User: The target is a DUF2283 domain-containing protein from Actinomycetes.

Target sequence: MPSFVVEYNRRTGAVHVTEFATSGEGVRRRLELERVRVNKDIEIVSLVSDSIETVRRTHSRYFARELAPQ

Starting nanobody, numbered sequentially along the chain: QVQLVESGGGLVQAGGSLRLSCAASGLTVSRYTMAWFRRAPGKEREFVAAIKAFWGNTRYADSVKGRFTISRDHAKNTVSLQMNSLRPEDTAVYYCAAVPGYIGFGFRNPEAYDYWGQGTRVTVSA

Co-folded model of the target and the binder:
């Protein structure tokens, strides 16, 4: 089952999402990012999900500012 | 090994059109944020257009909105830039760039991108 690693800045609303084929790959990436993270506003999560659409629906707060019309 | 190869550059008269293509290998274009940047002589690299991972949201520099269209083709694993109503100030070397995943902010910054092509030259004559 795929996993999605989300980096989210809770102050600015900036988001970066990367897809991985497995949960293990996602956890490894999250740990790499946590090791070098210095900005405490950055939230890093690894989500096991069948699709990015499910992630968008279940974790909509990460996408509120990115999917609005520009 | 990721590789990006641009093509389609050339000489064109003002008002004309060109289509640039970026062939990607070692990555799947729909899972990457793909962008075009350009560098005119004596200037820093500037953002032209991006197509974001997953949903294919597009973003454009103000100077090219309405004239340029970025698109991707999953079957060919390519990203294209259709450039219409070309102006002499569009003269530059155009670069394809890529980074894994969806980027909300910072996609206009060249430092956000991990992979770069070698560029294709576009010359627009008056």
């Amino acid at each position: 089952m795929p996993s999605f690693v989300v980096e989210y800045n809770r102050r600015t609303g900036a988001v970066h999402v990367t897809e991985f084929a497995t949960s293990g790959e996602g956890v490894r990436r999250r740990l790499e990012l946590e090791r070098v993270r210095v900005n405490k506003d950055i939230e890093i999560v690894s989500l096991v999900s069948d699709s990015i659409e499910t992630v968008r629906r279940t974790h909509s707060r990460y996408f509120a500012r990115e999917l609005a019309p520009q | 090994q990721v590789q990006l190869v641009e093509s389609g550059g050339g000489l064109v008269q003002a008002g004309g059109s060109l289509r640039l293509s970026c062939a990607a290998s070692g990555l799947t274009v729909s899972r990457y944020t793909m962008a075009w940047f350009r560098r005119a002589p004596g200037k820093e690299r500037e953002f032209v257009a991006a197509i974001k991972a997953f949903w294919g949201n597009t973003r454009y520099a103000d100077s090219v909105k309405g004239r340029f269209t970025i698109s991707r083709d999953h079957a060919k694993n390519t990203v294209s830039l259709q450039m219409n109503s070309l102006r002499p100030e569009d003269t530059a070397v155009y670069y394809c760039a890529a980074v894994p995943g969806y980027i909300g902010f910072g996609f206009r910054n060249p430092e956000a991108y991990d992979y770069w092509g070698q560029g294709t030259r576009v010359t627009v004559s008056a």

Model: Every structure and outcome here is a computed prediction, with no binding measurement behind it.

User: The first step is G101N, in the nanobody's CDR3. What happens?

Model: Predicted binding is weaker, so the starting design remains the parent. G101 only grazes target strand residues H16, V17 and T18, and with asparagine the nanobody cannot be placed reliably. The loop may need glycine's small size or backbone freedom here.

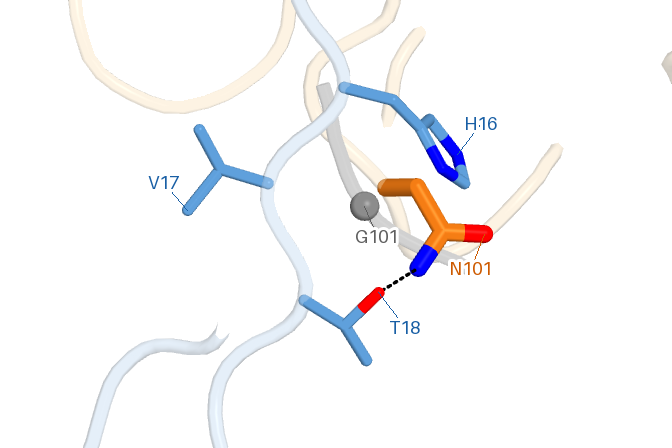
G101N, with the old residue in gray, the new one in orange and target H16, V17 and T18 in blue. Each close-up shows one of several predicted models, with close polar atoms joined by dashes; a bond that most other predictions lack is treated as absent in the text.

User: What about R31Q in CDR1?

Model: It is predicted to be tolerated, without a gain, and is not kept. R31 rests against target E19 and forms a salt bridge with it, whereas neutral glutamine hardly reaches it. That charge pair therefore seems dispensable.

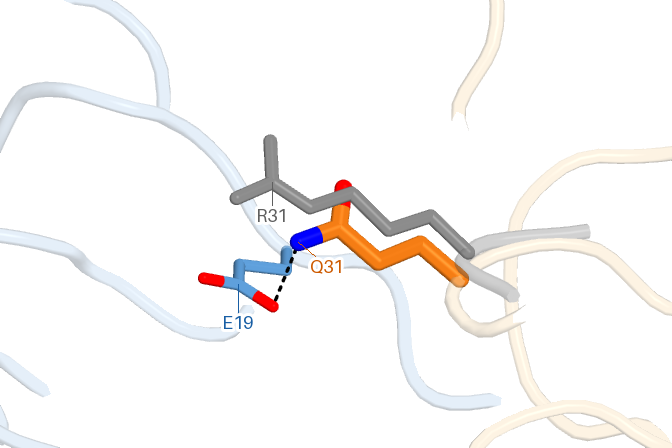
R31Q beside target E19.

User: How does G104T in CDR3 fare?

Model: Predicted affinity rises, and this variant becomes the parent. Threonine preserves glycine's backbone-to-backbone hydrogen bond with target V15 and adds a side-chain bond to the V15 backbone. Its hydroxyl probably helps fasten the loop to the target strand.

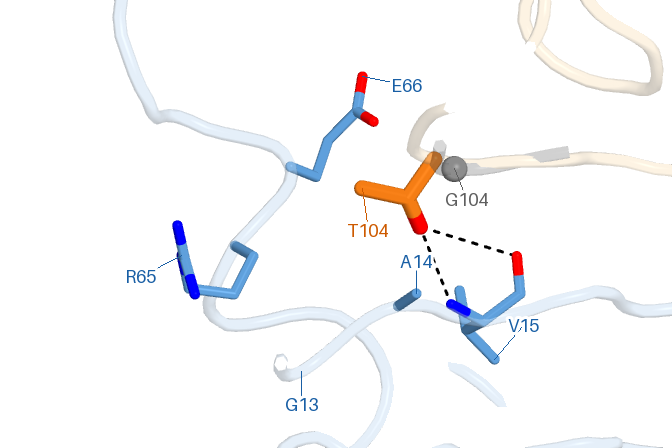
G104T with target G13, A14, V15, R65 and E66.

User: And R108N, further along CDR3?

Model: Predicted binding is about the same, so the parent stays. R108 just brushes target Q70, in a loop, and asparagine has no lasting contact. There was apparently little to lose.

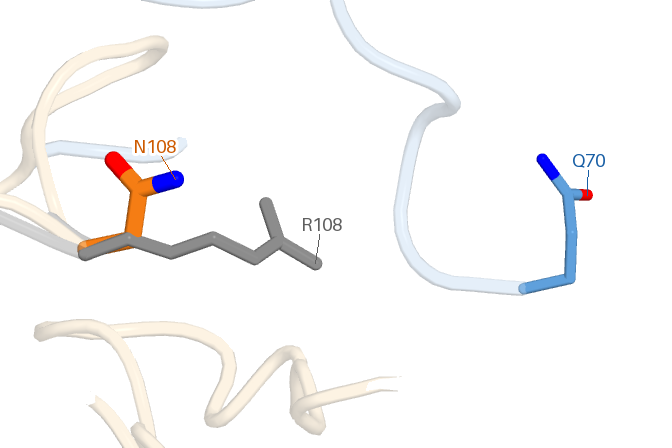
R108N near target Q70.

User: What if the mutation is R108K?

Model: This is also predicted to be tolerated, and is not carried forward. Lysine keeps the positive charge but loses the faint contact with target Q70. Together, the two substitutions suggest that charge matters little here.

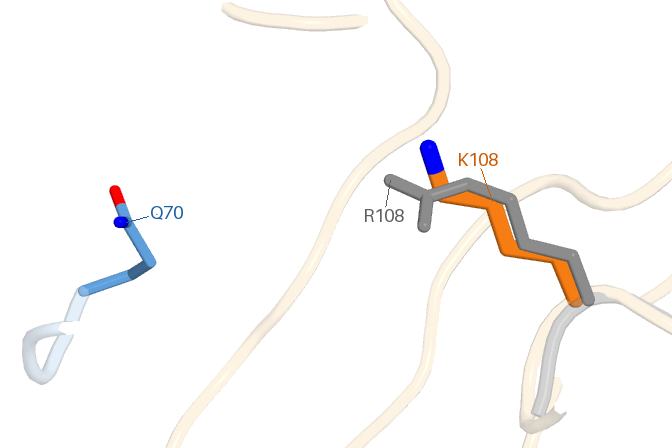
R108K near target Q70.

User: What does W55D do in CDR2?

Model: It is predicted to be severely damaging, so W55 stays. The tryptophan lies against the target's helical residues I52, E53, R56 and F63 and hydrogen-bonds to E53. Aspartate yields no dependable binding arrangement. A short, charged side chain presumably cannot cover this partly hydrophobic surface, and E53 may repel it.

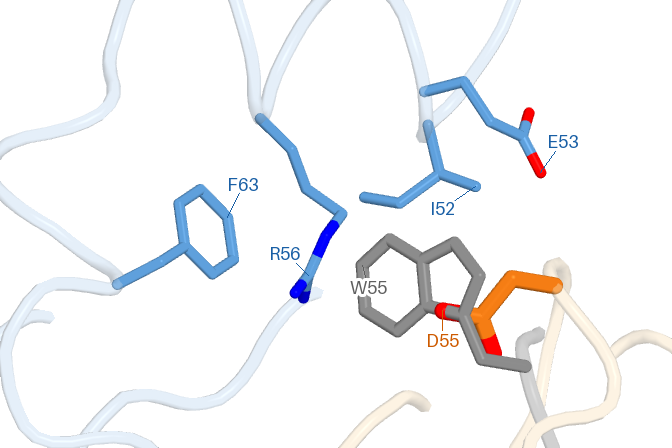
W55D with target I52, E53, R56 and F63.

User: And its neighbor, with F54Y?

Model: The modelled interface deteriorates, and the parent is unchanged. F54 nestles against target V17, E19 and I52. Tyrosine keeps I52 and hydrogen-bonds to the E19 backbone, but gives up the packing against V17 and E19. Accommodating the hydroxyl seems to cost more than the new bond returns.

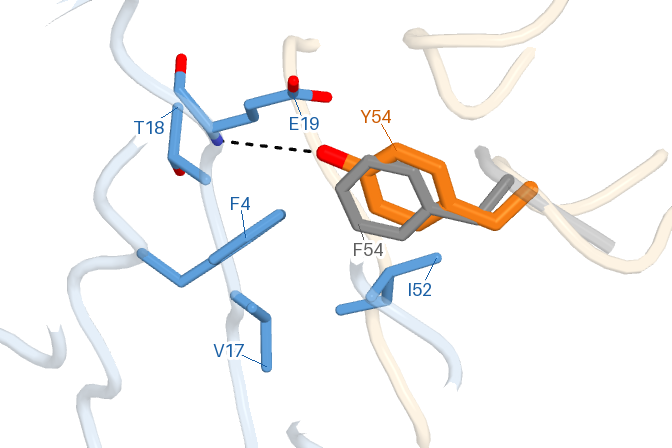
F54Y among target F4, V17, T18, E19 and I52.

User: Back in CDR3, what comes of I103L?

Model: Predicted affinity holds steady, and I103 is retained. Both isomers sit against target H16, which suggests that this contact is insensitive to where the aliphatic side chain branches.

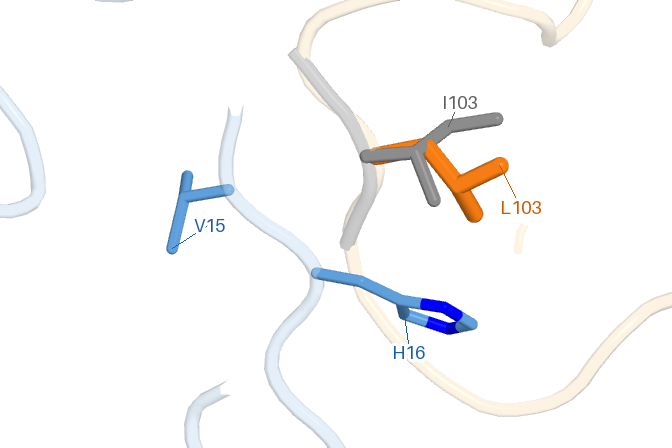
I103L beside target V15 and H16.

User: How about P100H in the same loop?

Model: It is predicted to boost binding, and it joins G104T in the parent. Histidine keeps the hydrogen bond from this position's backbone to target H16 and also leans on target T18 and F20. The imidazole likely covers a stretch of strand that compact proline cannot reach.

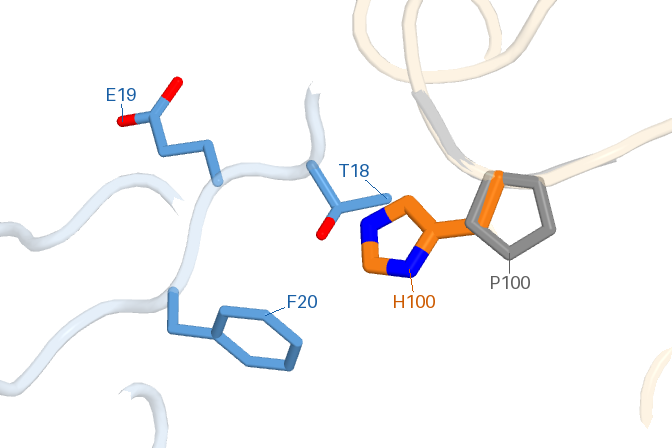
P100H with target T18, E19 and F20.

User: The next step is F105R, also in CDR3. What is the result?

Model: The modelled interface improves, so R105 is carried forward. In the parent, F105 rests on target A14. Arginine preserves that contact and adds hydrogen bonds to the backbones of target T12, in a loop, and R65, in a helix. Backbone carbonyls accept hydrogen bonds, which may be why a long donor suits this site better than a phenyl ring.

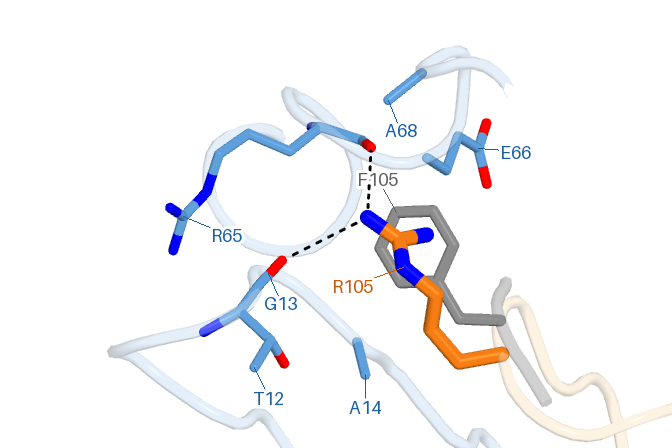
F105R among target T12, G13, A14, R65, E66 and A68.

User: What does A112N do, late in CDR3?

Model: Predicted binding is essentially unchanged, and the mutation is left out. Neither alanine nor asparagine makes a persistent contact with the target, consistent with a position outside the interface.

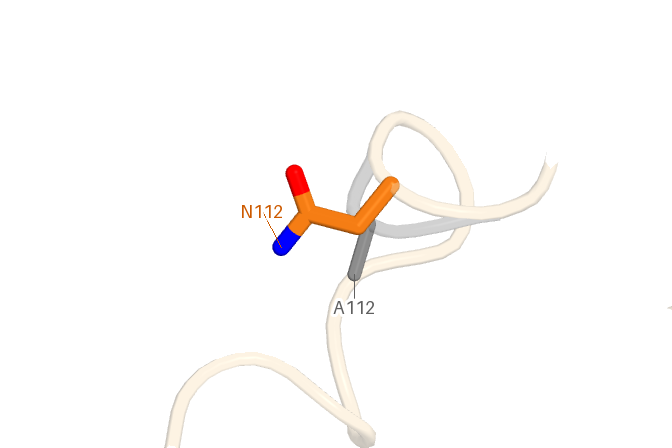
A112N, with no target residue near enough to draw.

User: What happens with T104E?

Model: Predicted affinity falls sharply, so threonine stays. In this parent, T104 has both its hydrogen bonds to target V15 and fits against V15 and E66. With glutamate, the complex cannot be modelled with confidence. The longer side chain may crowd the strand pairing and bring a negative charge too near target E66.

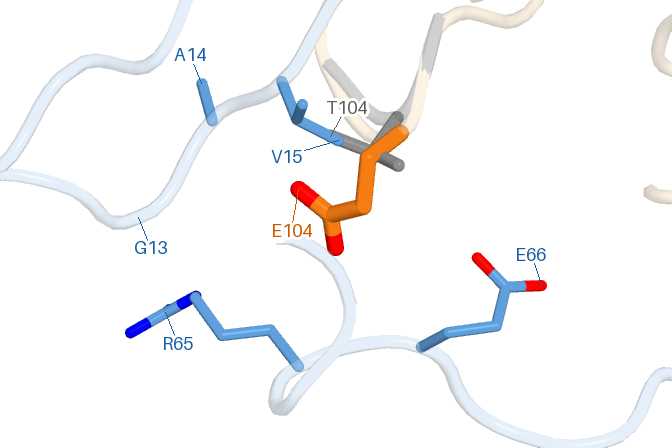
T104E with target G13, A14, V15, R65 and E66.

User: And F107H in CDR3?

Model: It is predicted to diminish binding and is dropped. Neither residue engages the target consistently, so the contacts do not explain the loss. Phenylalanine might support the loop's shape from within the nanobody.

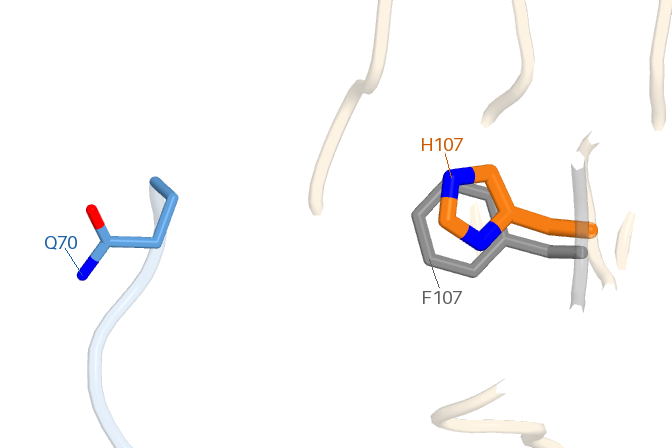
F107H, shown with target Q70.

User: How does F107P compare with the parent?

Model: Predicted binding is much weaker, and F107 remains. Again, no stable target contact is made or lost. If the phenyl ring does brace CDR3, proline could be more disruptive than histidine because it removes the aromatic ring and also constrains the backbone.

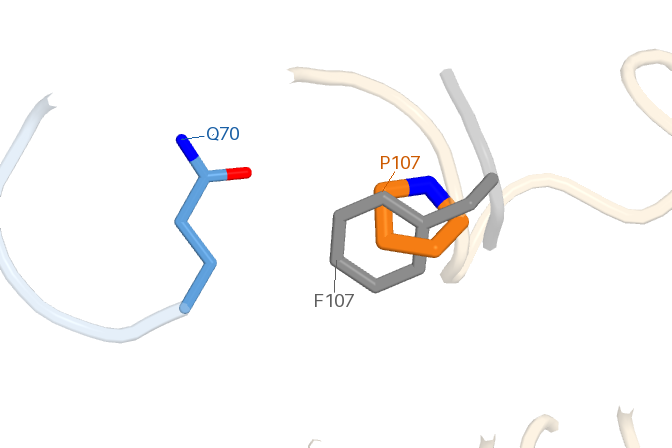
F107P, shown with target Q70.

User: What about Y102W in CDR3?

Model: This mutation is predicted to be damaging, so the parent keeps Y102. Both residues pair with target V17 through the backbone and lie against target E66. Tryptophan gains packing against target V15 and F63 but loses tyrosine's hydrogen bond to E66. The hydroxyl may be worth more than the added bulk.

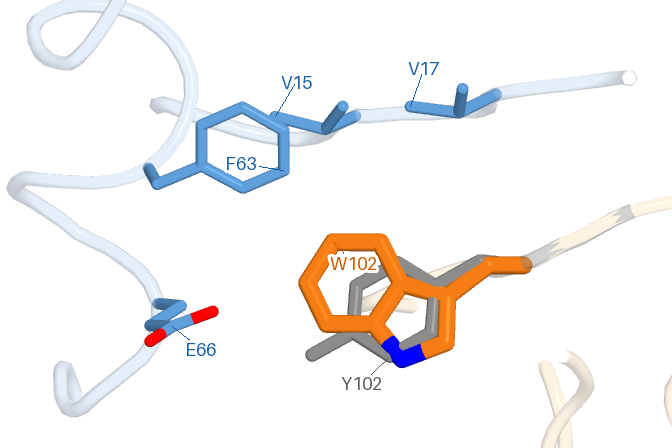
Y102W with target V15, V17, F63 and E66.

User: And W55F in CDR2?

Model: Predicted affinity falls steeply, and tryptophan is retained. Phenylalanine meets target I52, R56 and F63, just as W55 does in this parent. Elsewhere, nanobody K52 and R59 gain salt bridges to target E66 and nanobody Y102 gains contact with target F63, while nanobody H100 loses a hydrogen bond to the target's E19 backbone. These shifts do not readily explain so large a drop, though both substitutions at position 55 point to a need for the full indole ring.

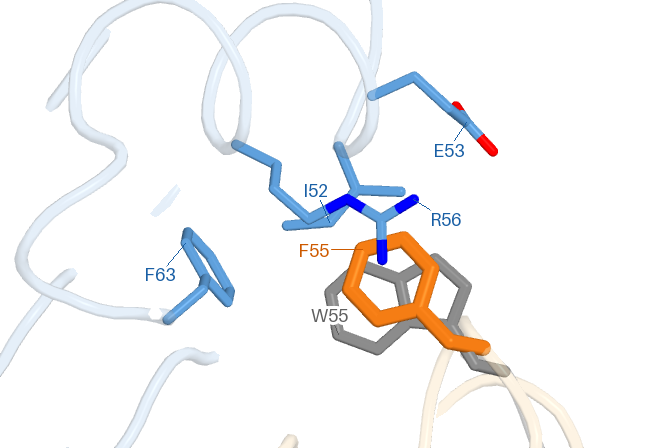
W55F with target I52, E53, R56 and F63.

User: Which design is best overall?

Model: The G104T/P100H/F105R variant, whose predicted binding is much stronger than the starting design's and whose interface is modelled with confidence.

Its sequence: QVQLVESGGGLVQAGGSLRLSCAASGLTVSRYTMAWFRRAPGKEREFVAAIKAFWGNTRYADSVKGRFTISRDHAKNTVSLQMNSLRPEDTAVYYCAAVHGYITRGFRNPEAYDYWGQGTRVTVSA

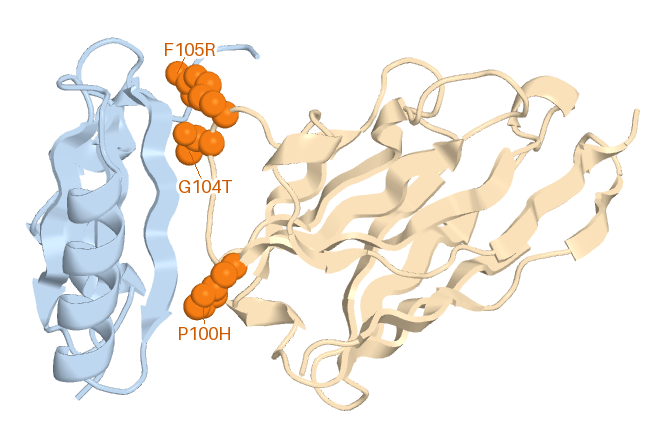
The whole complex, with the target in pale blue, the nanobody in pale orange and the G104T/P100H/F105R side chains as orange spheres.

User: So what does this target want from a binder?

Model: The predictions favor a CDR3 that pairs with the target strand, through backbone bonds from nanobody positions 102 and 104 to target V17 and V15. Along that loop they prefer histidine at 100 to cover target T18 and F20, glycine at 101, and tyrosine at 102 to bond with target E66. Isoleucine or leucine serves at 103, while threonine at 104 and arginine at 105 supply side-chain hydrogen bonds to the target backbone. In CDR2 they favor phenylalanine at 54, against target V17, E19 and I52, and especially tryptophan at 55, against the helical residues I52, R56 and F63.

Nanobody positions 31, 108 and 112 accept the substitutions tried. The predictions argue most strongly against shrinking W55, placing glutamate at 104 or putting proline at 107. They also disfavor enlarging G101, F54 or Y102, and they support keeping F107 even though it has no steady contact with the target.